The target is the delta subunit of bacterial ATP synthase, which helps link the enzyme's catalytic head to its peripheral stalk.

Target sequence: MSSNAETTRIAKRYARAGFLWAEENKKLPALEKDIAVFAEILETVPEMAVVLGTPLMSRAEQGGVMAELCKKAKISDVLARIIGIAAENRRLNCMPSIIAALRGMIAEYKGELTIEVVSAAELTAQQTKKISEILKKQFGRAVELRVTQDPELIGGLVIRAGSLMIDGSVRTQLDKLARVLKNSDVVYEQEKTMKEVA

The site is largely helical and combines charged side chains with exposed nonpolar ones. The binder is a nanobody, numbered sequentially along its chain rather than by an antibody scheme.

Starting binder: QVQLQESGGGLVQAGGSLRLSCAAAGRTDSIAIVGWFRQAPGKEREFVGTMIWDFGAAYYADSVKGRFIISRDNAKNTVYLQMNSLKPEDTAVYYCAADTLTGRRGSGYDYWGQGTQVTVSS

Co-folded model of the target and the binder:
């Protein structure tokens, strides 16, 4: 029986819940900072591994120790809540795995806000800014556009947003811009990750 | 894959209580995280709380902590949002959302409900 597989499964759930909470509340930078602080404590304070894993402390005792740690280290908000919930559910031994999963999710999130744009004609600074503003409204934060030019493009504009969804009103706005570039519609390319989830 | 349907919204007086339901159908065994959100007219969607499906562990936004409780009924594949001590500021369309842990998935939840209106009169 593999406890590592179960620990990883549990850790992904706690991490995903915390990541989604931080993302919706625009606290991902704060969460990342707090993760670094907590990871340093785990690395430099050997007694912490004992506290996280000991069967000899009650949940209340472990929770209390962790609450004081968070207070002293100025770990607040999302991570402090993750630690508290893990303590209540006797999952503090999963905290190193939770931290690793959170780092992975944050790294992936940062990479997925870069949107590739392939254009049949060279985009002006004004056109690039307009595309960025349209996509920013969709995603609620700034997007980095990676623009390349391909004169052989069938459409006027190709948007590659990875796994991100672009809604119909945003598509309409981008289609209007693409008509100016090549008198044709925007081509949208997305990963087919939903099919594999099923 | 997963379909979500909220119910239980309505008009309630300030200080009152209301319980929302989020019924899940389809591949419900794939659900790992359930979230509750709300959106008032003219405002961005606001996180309310989340629950880890398997364990029942819940996180809450500070604005609702101590007043709202997320729970579930595995037999009915239903998540509840118990809203107590309601304030006019809680007036919004409430949404439930589910995430299935898709690995390299980016932002946001995988599936969303249609929403249910909650109106709190002063």
């Amino acid at each position: 029986m593999s406890s590592n597989a179960e620990t990883t499964r549990i850790a992904k759930r706690y991490a995903r819940a915390g990541f989604l909470w931080a993302e919706e509340n625009k606290k991902l930078p704060a969460l990342e900072k707090d993760i670094a602080v907590f990871a340093e404590i785990l690395e430099t304070v050997p007694e912490m591994a004992v506290v996280l894993g000991t069967p000899l402390m009650s949940r209340a005792e472990q929770g209390g120790v962790m609450a004081e740690l968070c207070k002293k280290a100025k770990i607040s908000d999302v991570l402090a809540r993750i630690i508290g919930i893990a303590a209540e559910n006797r999952r503090l031994n999963c905290m190193p795995s939770i931290i690793a999963a959170l780092r992975g999710m944050i790294a992936e999130y940062k990479g997925e806000l870069t949107i590739e744009v392939v254009s049949a004609a060279e985009l002006t600074a004004q056109q690039t800014k307009k595309i960025s503003e349209i996509l920013k409204k969709q995603f609620g934060r700034a997007v980095e556009l990676r623009v390349t030019q391909d004169p052989e493009l069938i459409g006027g504009l190709v948007i590659r947003a990875g796994s991100l969804m672009i809604d119909g009103s945003v598509r309409t706005q981008l289609d209007k811009l693409a008509r100016v570039l090549k008198n044709s519609d925007v081509v949208y390319e997305q990963e087919k990750t939903m099919k594999e989830v099923a | 894959q997963v379909q979500l349907q909220e119910s239980g919204g309505g008009l309630v007086q300030a200080g009152g209580s209301l319980r929302l339901s989020c019924a899940a159908a389809g591949r419900t065994d794939s659900i790992a995280i359930v979230g509750w959100f709300r959106q008032a007219p003219g405002k961005e969607r606001e996180f309310v709380g989340t629950m880890i499906w398997d364990f029942g562990a819940a996180y809450y936004a500070d604005s609702v902590k101590g007043r709202f409780i997320i729970s579930r009924d595995n037999a009915k594949n239903t998540v509840y949002l118990q809203m107590n001590s309601l304030k006019p500021e809680d007036t919004a369309v409430y949404y439930c959302a589910a995430d299935t842990l898709t690995g390299r998935r980016g932002s946001g939840y995988d599936y969303w409900g249609q929403g249910t209106q909650v109106t709190v009169s002063s």

At the start, the binder's CDR1 and CDR2 loops face a stretch from target R9 to W21, while CDR3 reaches target R16, L20, E23, Y109 and E112. All structures and outcomes here are computed, and none comes from an assay. Every mutation is in the binder, and each candidate is compared with the baseline, the best design up to that point.

With Y59M, predicted affinity increases. This CDR2 tyrosine lies against target A17, G18, W21 and I85. Methionine keeps all but G18 and adds R81, perhaps because a flexible chain fits this surface better than a rigid ring in the loop's present form. Nearby, binder A57 takes over from F55 in touching target Y14. Y59M enters the baseline.

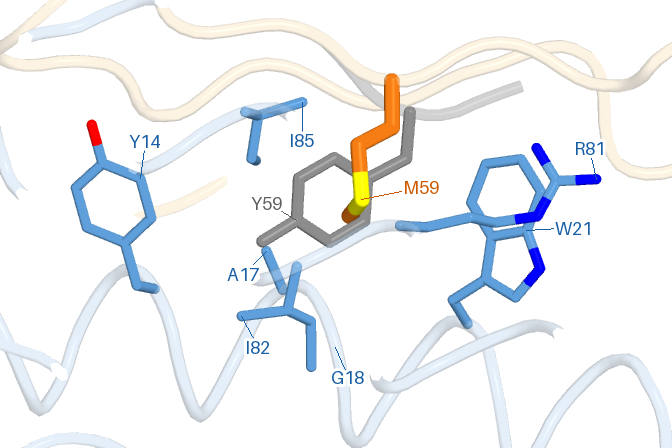
Y59M near target A17, W21, R81 and I85, with the old side chain gray, the new one orange and target residues blue. The close-ups each come from a single predicted structure, whose polar contacts are dashed; the text goes by what most predictions agree on, which may be fewer bonds.

G108S leaves predicted affinity about the same. In CDR3, the glycine's backbone hydrogen-bonds to target E23, and serine bonds to the same residue. One polar contact seems simply to replace another, and the baseline keeps glycine.

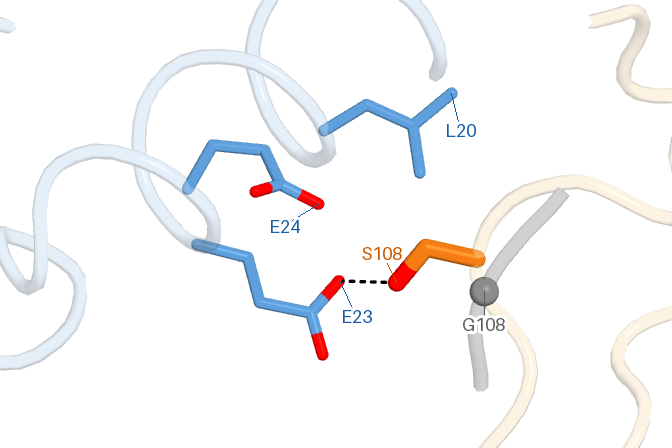
G108S near target L20, E23 and E24, with the old binder laid onto the new pose.

I52V+S107Y is strongly disfavored by the calculation. In the baseline, I52 of CDR2 rests against target R13 and Y14, while S107 of CDR3 hydrogen-bonds to target E23 and touches target Y109. The candidate has no reliable pose, so its contacts cannot be read. Valine may leave a gap, or tyrosine may crowd the serine's space.

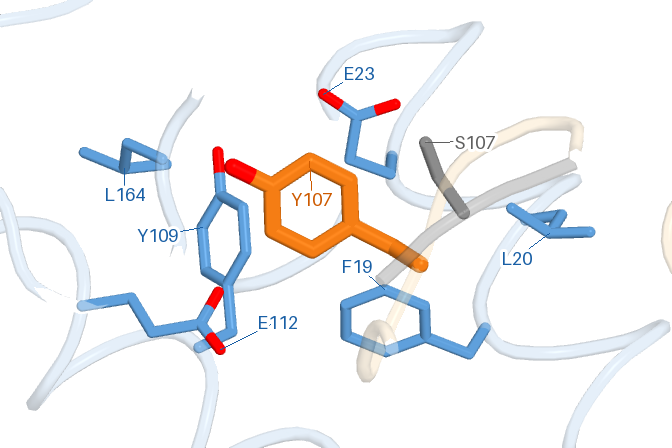
S107Y near target F19, E23, Y109 and E112.

For I33T+D99R, predicted affinity decreases sharply. I33 of CDR1 covers target R13, R16, A17 and L20, and D99 of CDR3 forms a salt bridge with target R16. No dependable complex emerges. Threonine offers less nonpolar surface, and arginine would bring a positive charge toward R16, so either could be responsible.

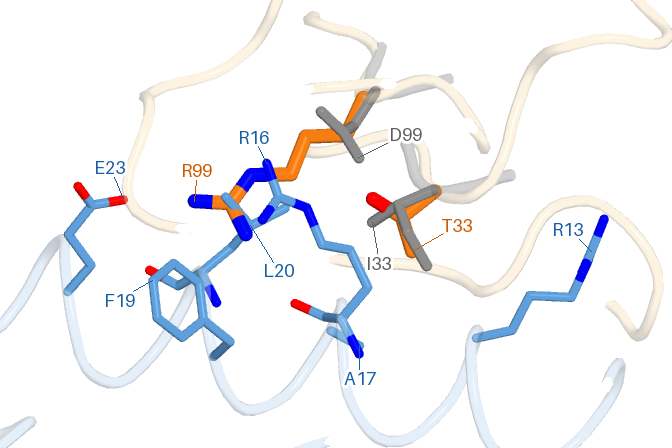
I33T+D99R near target R13, R16, A17 and L20, with the variant laid onto the earlier design's pose.

M59S is predicted to destabilize the complex greatly. Serine still touches target W21 and hydrogen-bonds to W21 and N25, but it loses methionine's contacts with A17, R81 and I85. As a lone mutation it is informative: position 59 appears to need a large side chain, and new hydrogen bonds do not make up for the lost coverage.

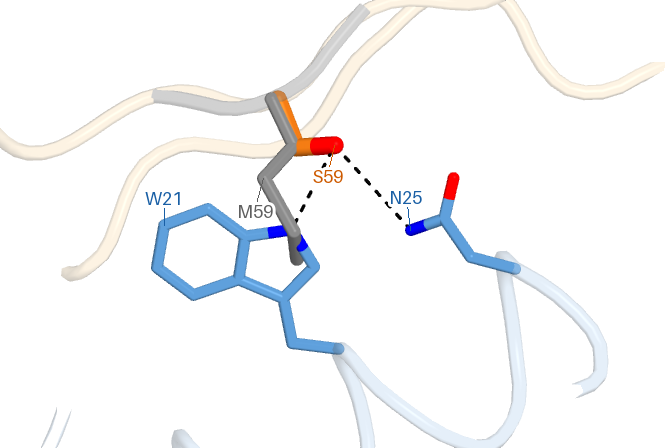
M59S beside target W21 and N25, with the old binder laid onto the new pose.

F55L+G106V is favored by the calculation. In CDR2, phenylalanine touches target R9, I10 and R13, whereas leucine sits against I10 and Y14. In CDR3, glycine offers only a backbone hydrogen bond to target E112. Valine keeps it, adds another to R16, and nestles among target F19, M105, E108, Y109 and E112. Filling that partly nonpolar hollow is a plausible benefit, although the two mutations' effects cannot be separated. Both join the baseline.

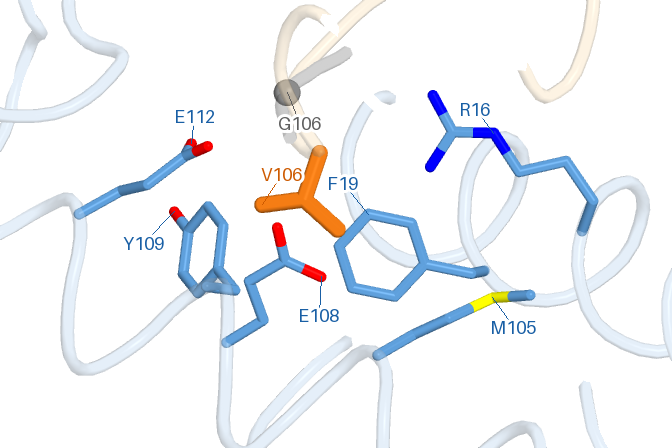
G106V among target R16, F19, M105, E108, Y109 and E112.

D99L+G108Q brings a large decrease in predicted affinity, and the binder cannot be placed with confidence. Leucine might suit target L20, which D99 touches, but it cannot form the salt bridge to target R16. Glutamine adds bulk where the backbone of G108 now hydrogen-bonds to target R16 and E23. Either change could unsettle CDR3.

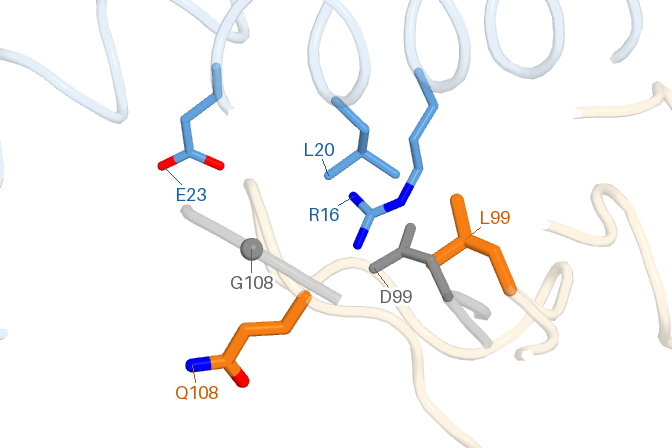
D99L+G108Q near target R16, L20 and E23.

The calculation also strongly disfavors D99G+G108D, again without a trustworthy pose. The loop keeps its net charge, but the acid moves from a position paired with target R16 to one beside target E23, where it could be repelled. This suggests that a charge's placement matters more than the loop's total.

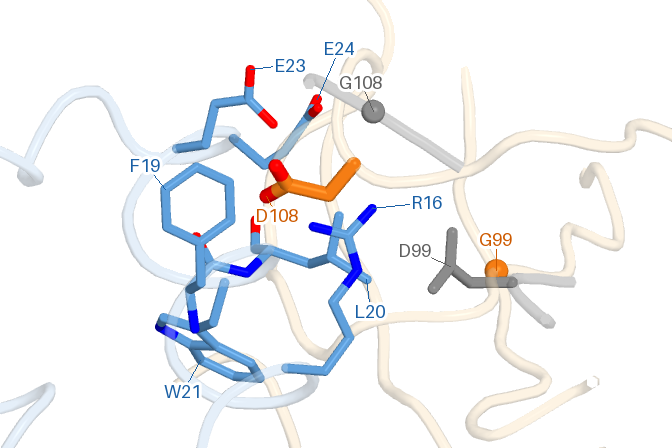
D99G+G108D near target R16, L20, E23 and E24, with the variant laid onto the earlier design's pose.

With A57L+S107V, predicted affinity decreases. Leucine extends the CDR2 contact from target Y14 to I85 and N89. Valine keeps target Y109 and touches F19 and E23, but gives up serine's hydrogen bond to E23. Elsewhere, the backbone of binder Y60 switches its hydrogen bond from target R81 to W21, and binder D99 loses touch with target L20. The added nonpolar contact may cost a polar bond and some of the surrounding fit.

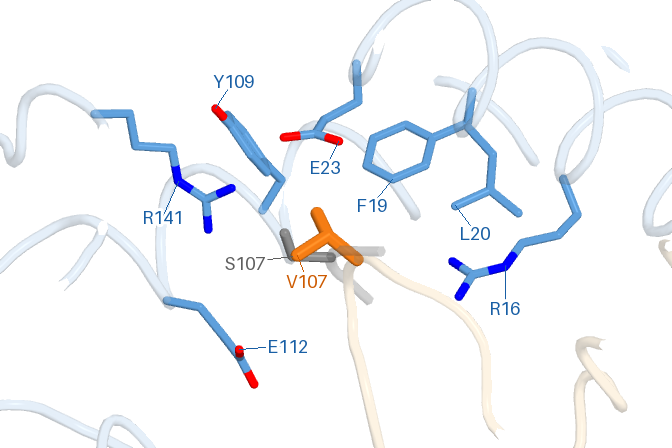
S107V near target F19, E23 and Y109.

I33D+D54W is predicted to be severely destabilizing and yields no credible pose. Aspartate puts a charge where I33 lies against target A17 and the stems of R13 and R16. Tryptophan removes the salt bridges from D54, in CDR2, to target R9 and R13. Both changes plausibly mismatch the surface they face.

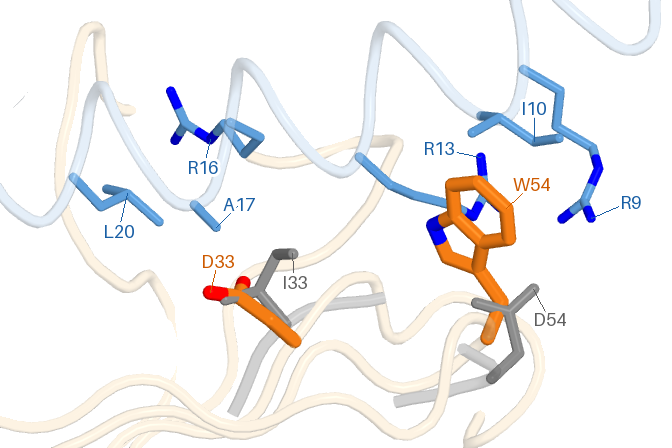
I33D+D54W near target R9, R13, R16 and A17, with the variant laid onto the earlier design's pose.

V106R+S107N makes no clear difference to predicted affinity. Arginine forms salt bridges with target E108 and E112 but loses valine's contacts with target F19, M105 and Y109. Asparagine preserves serine's hydrogen bond to target E23. Charge pairing seems to stand in for nonpolar contact here, and the baseline stays as it is.

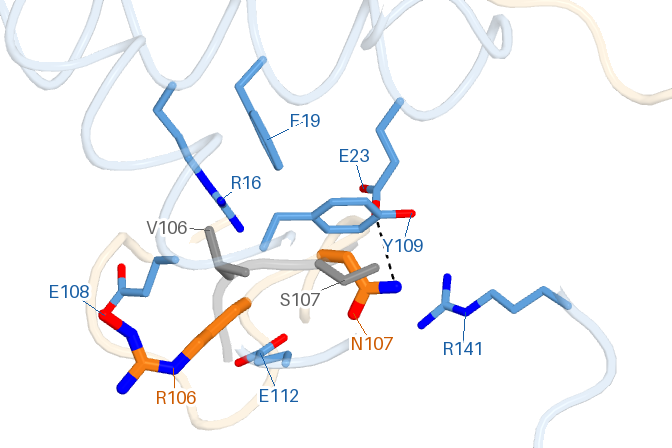
V106R+S107N near target E23, E108, Y109 and E112.

A57G+M59Y is predicted to stabilize the complex. Glycine gives up alanine's contact with target Y14 and only grazes W21, R81 and I85. Tyrosine returns to position 59, but sits differently than at the start. It keeps methionine's contacts with target W21 and R81, trades A17 and I85 for D77 and V78, and hydrogen-bonds to K27 and D77.

Since methionine was earlier favored over tyrosine, context appears to matter. Glycine may give CDR2 the freedom to seat the ring in this new place, though F55L and G106V have also arrived since that comparison. Both mutations carry forward.

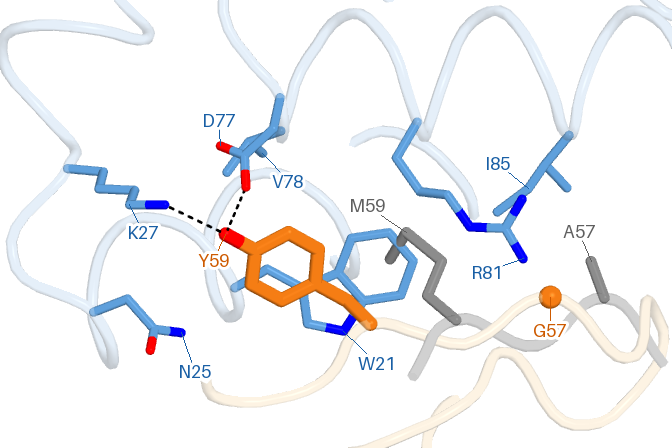
A57G+M59Y near target W21, K27, D77, V78 and R81.

A32G+L55A is disfavored by the calculation. Position 32, in CDR1, only brushes target R13 with either residue. In this baseline, L55 lies against target Y14, I85 and N89, while alanine offers just a backbone hydrogen bond to Y14. The lost leucine contacts are the likelier cause, and a new salt bridge between binder D62 and target R81 does not rescue the candidate.

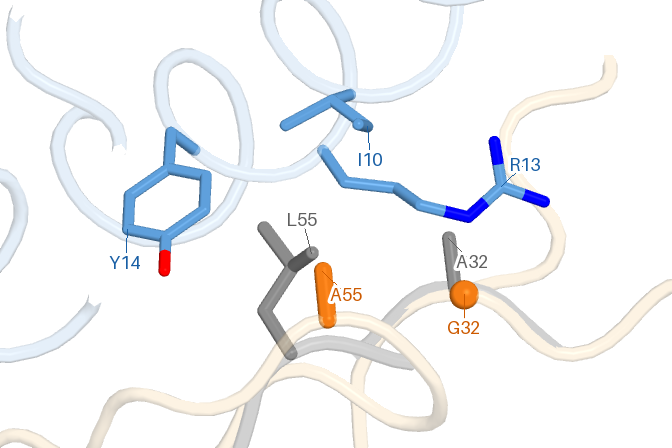
A32G+L55A near target I10, R13 and Y14, with the old binder laid onto the new pose.

Predicted affinity decreases steeply with A32V+D99I, and the pose is too uncertain to interpret. Valine enlarges a residue that hardly meets target R13, while isoleucine removes the salt bridge to target R16. That lost charge pair is a recurring suspect, although valine could contribute.

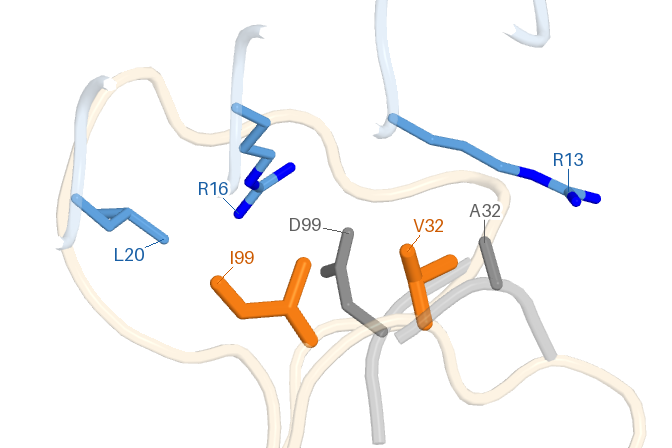
A32V+D99I near target R13, R16 and L20.

D99S+S107H is heavily disfavored as well. Serine replaces the salt bridge to target R16 with a hydrogen bond and loses contact with L20. Histidine keeps the contacts of S107 with target E23 and Y109 and adds a hydrogen bond to E112. The backbone of binder G108 also releases target R16. A weakened hold on that arginine is the most plausible explanation, though histidine's share is unknown.

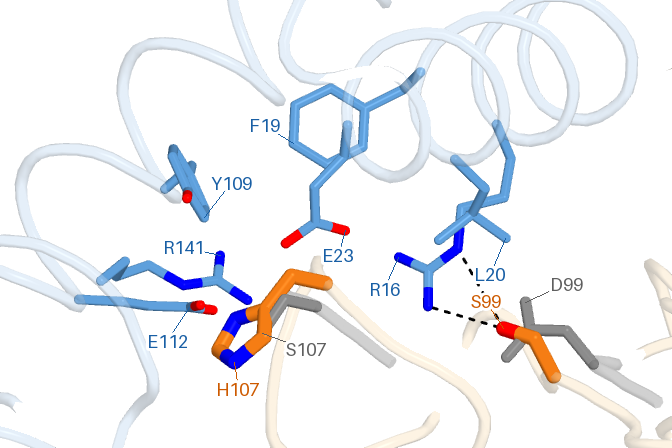
D99S+S107H near target R16, E23, Y109 and E112.

D54V causes a large drop in predicted affinity and leaves no convincing pose. The aspartate forms a salt bridge with target R13, which valine cannot do. With no second mutation involved, the loss traces to position 54, most likely to the missing charge pair.

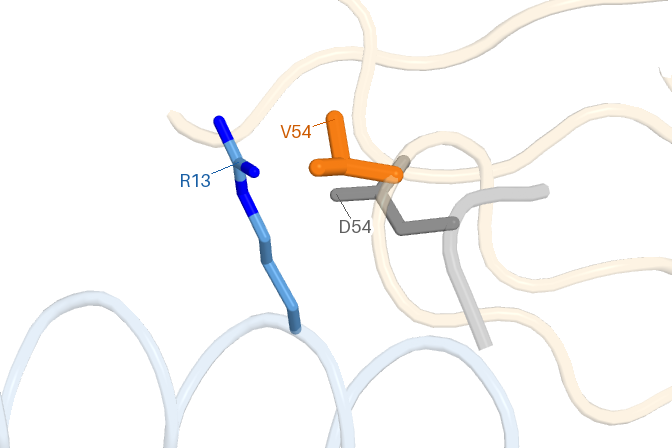
D54V beside target R13.

V106D+G108Y is predicted to destabilize the complex markedly, with no reliable placement of the binder. Aspartate would put a negative charge beside target E108 and E112, where valine also touches F19 and Y109. Tyrosine would add a large ring where the backbone of G108 bonds to target R16. Repulsion, crowding or both could explain the result.

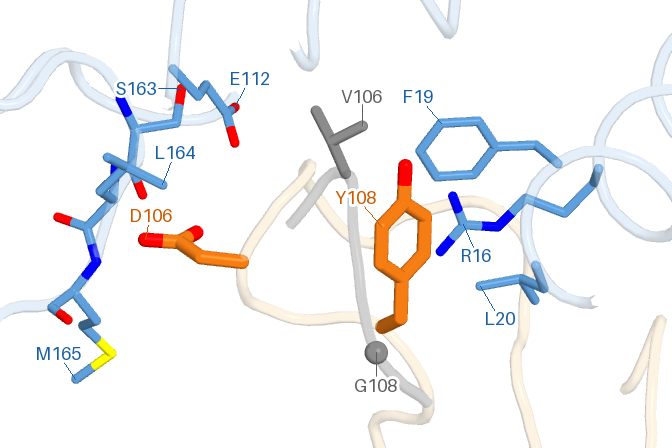
V106D+G108Y near target R16, F19, L20 and E112, with the variant laid onto the earlier design's pose.

The best design overall is the baseline established by A57G+M59Y. With position 59 back to tyrosine, it differs from the start by F55L+A57G+G106V. The calculation favors it strongly over the starting binder and models its interface with confidence.

Final binder: QVQLQESGGGLVQAGGSLRLSCAAAGRTDSIAIVGWFRQAPGKEREFVGTMIWDLGGAYYADSVKGRFIISRDNAKNTVYLQMNSLKPEDTAVYYCAADTLTGRRVSGYDYWGQGTQVTVSS

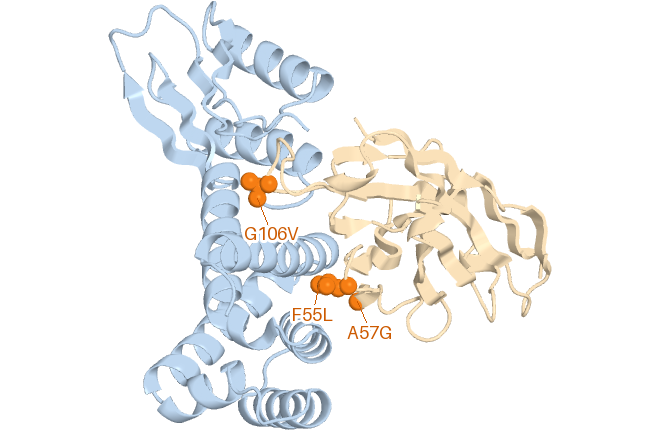
The whole final complex, with the target pale blue, the binder pale orange and side chains that differ from the start as orange spheres.

The predictions favor a binder that meets this target's arginines with well-placed acids: D54 for target R13 and D99 for target R16. The evidence for D54 includes a lone mutation. Every replacement of D99 is strongly disfavored, but each comes with a second change.

Around those charge pairs, the calculation favors nonpolar cover. Binder I33 and I52 lie over target A17 and its neighbors, and L55 meets target Y14, I85 and N89. Position 59 needs a large side chain against target W21 and R81, best supplied by tyrosine together with glycine at 57. At 106, valine suits the hollow by target F19 and Y109, while arginine, tested alongside S107N, does about as well. Small or modest polar residues suit 107, and glycine or serine suits 108.

The predictions argue against removing either acid or shrinking 59 to serine. More tentatively, because the mutations come in pairs, they also argue against alanine at 55, polar residues at 33, bulk at 107 or 108, and acids at 106 or 108, where the target's own glutamates lie close.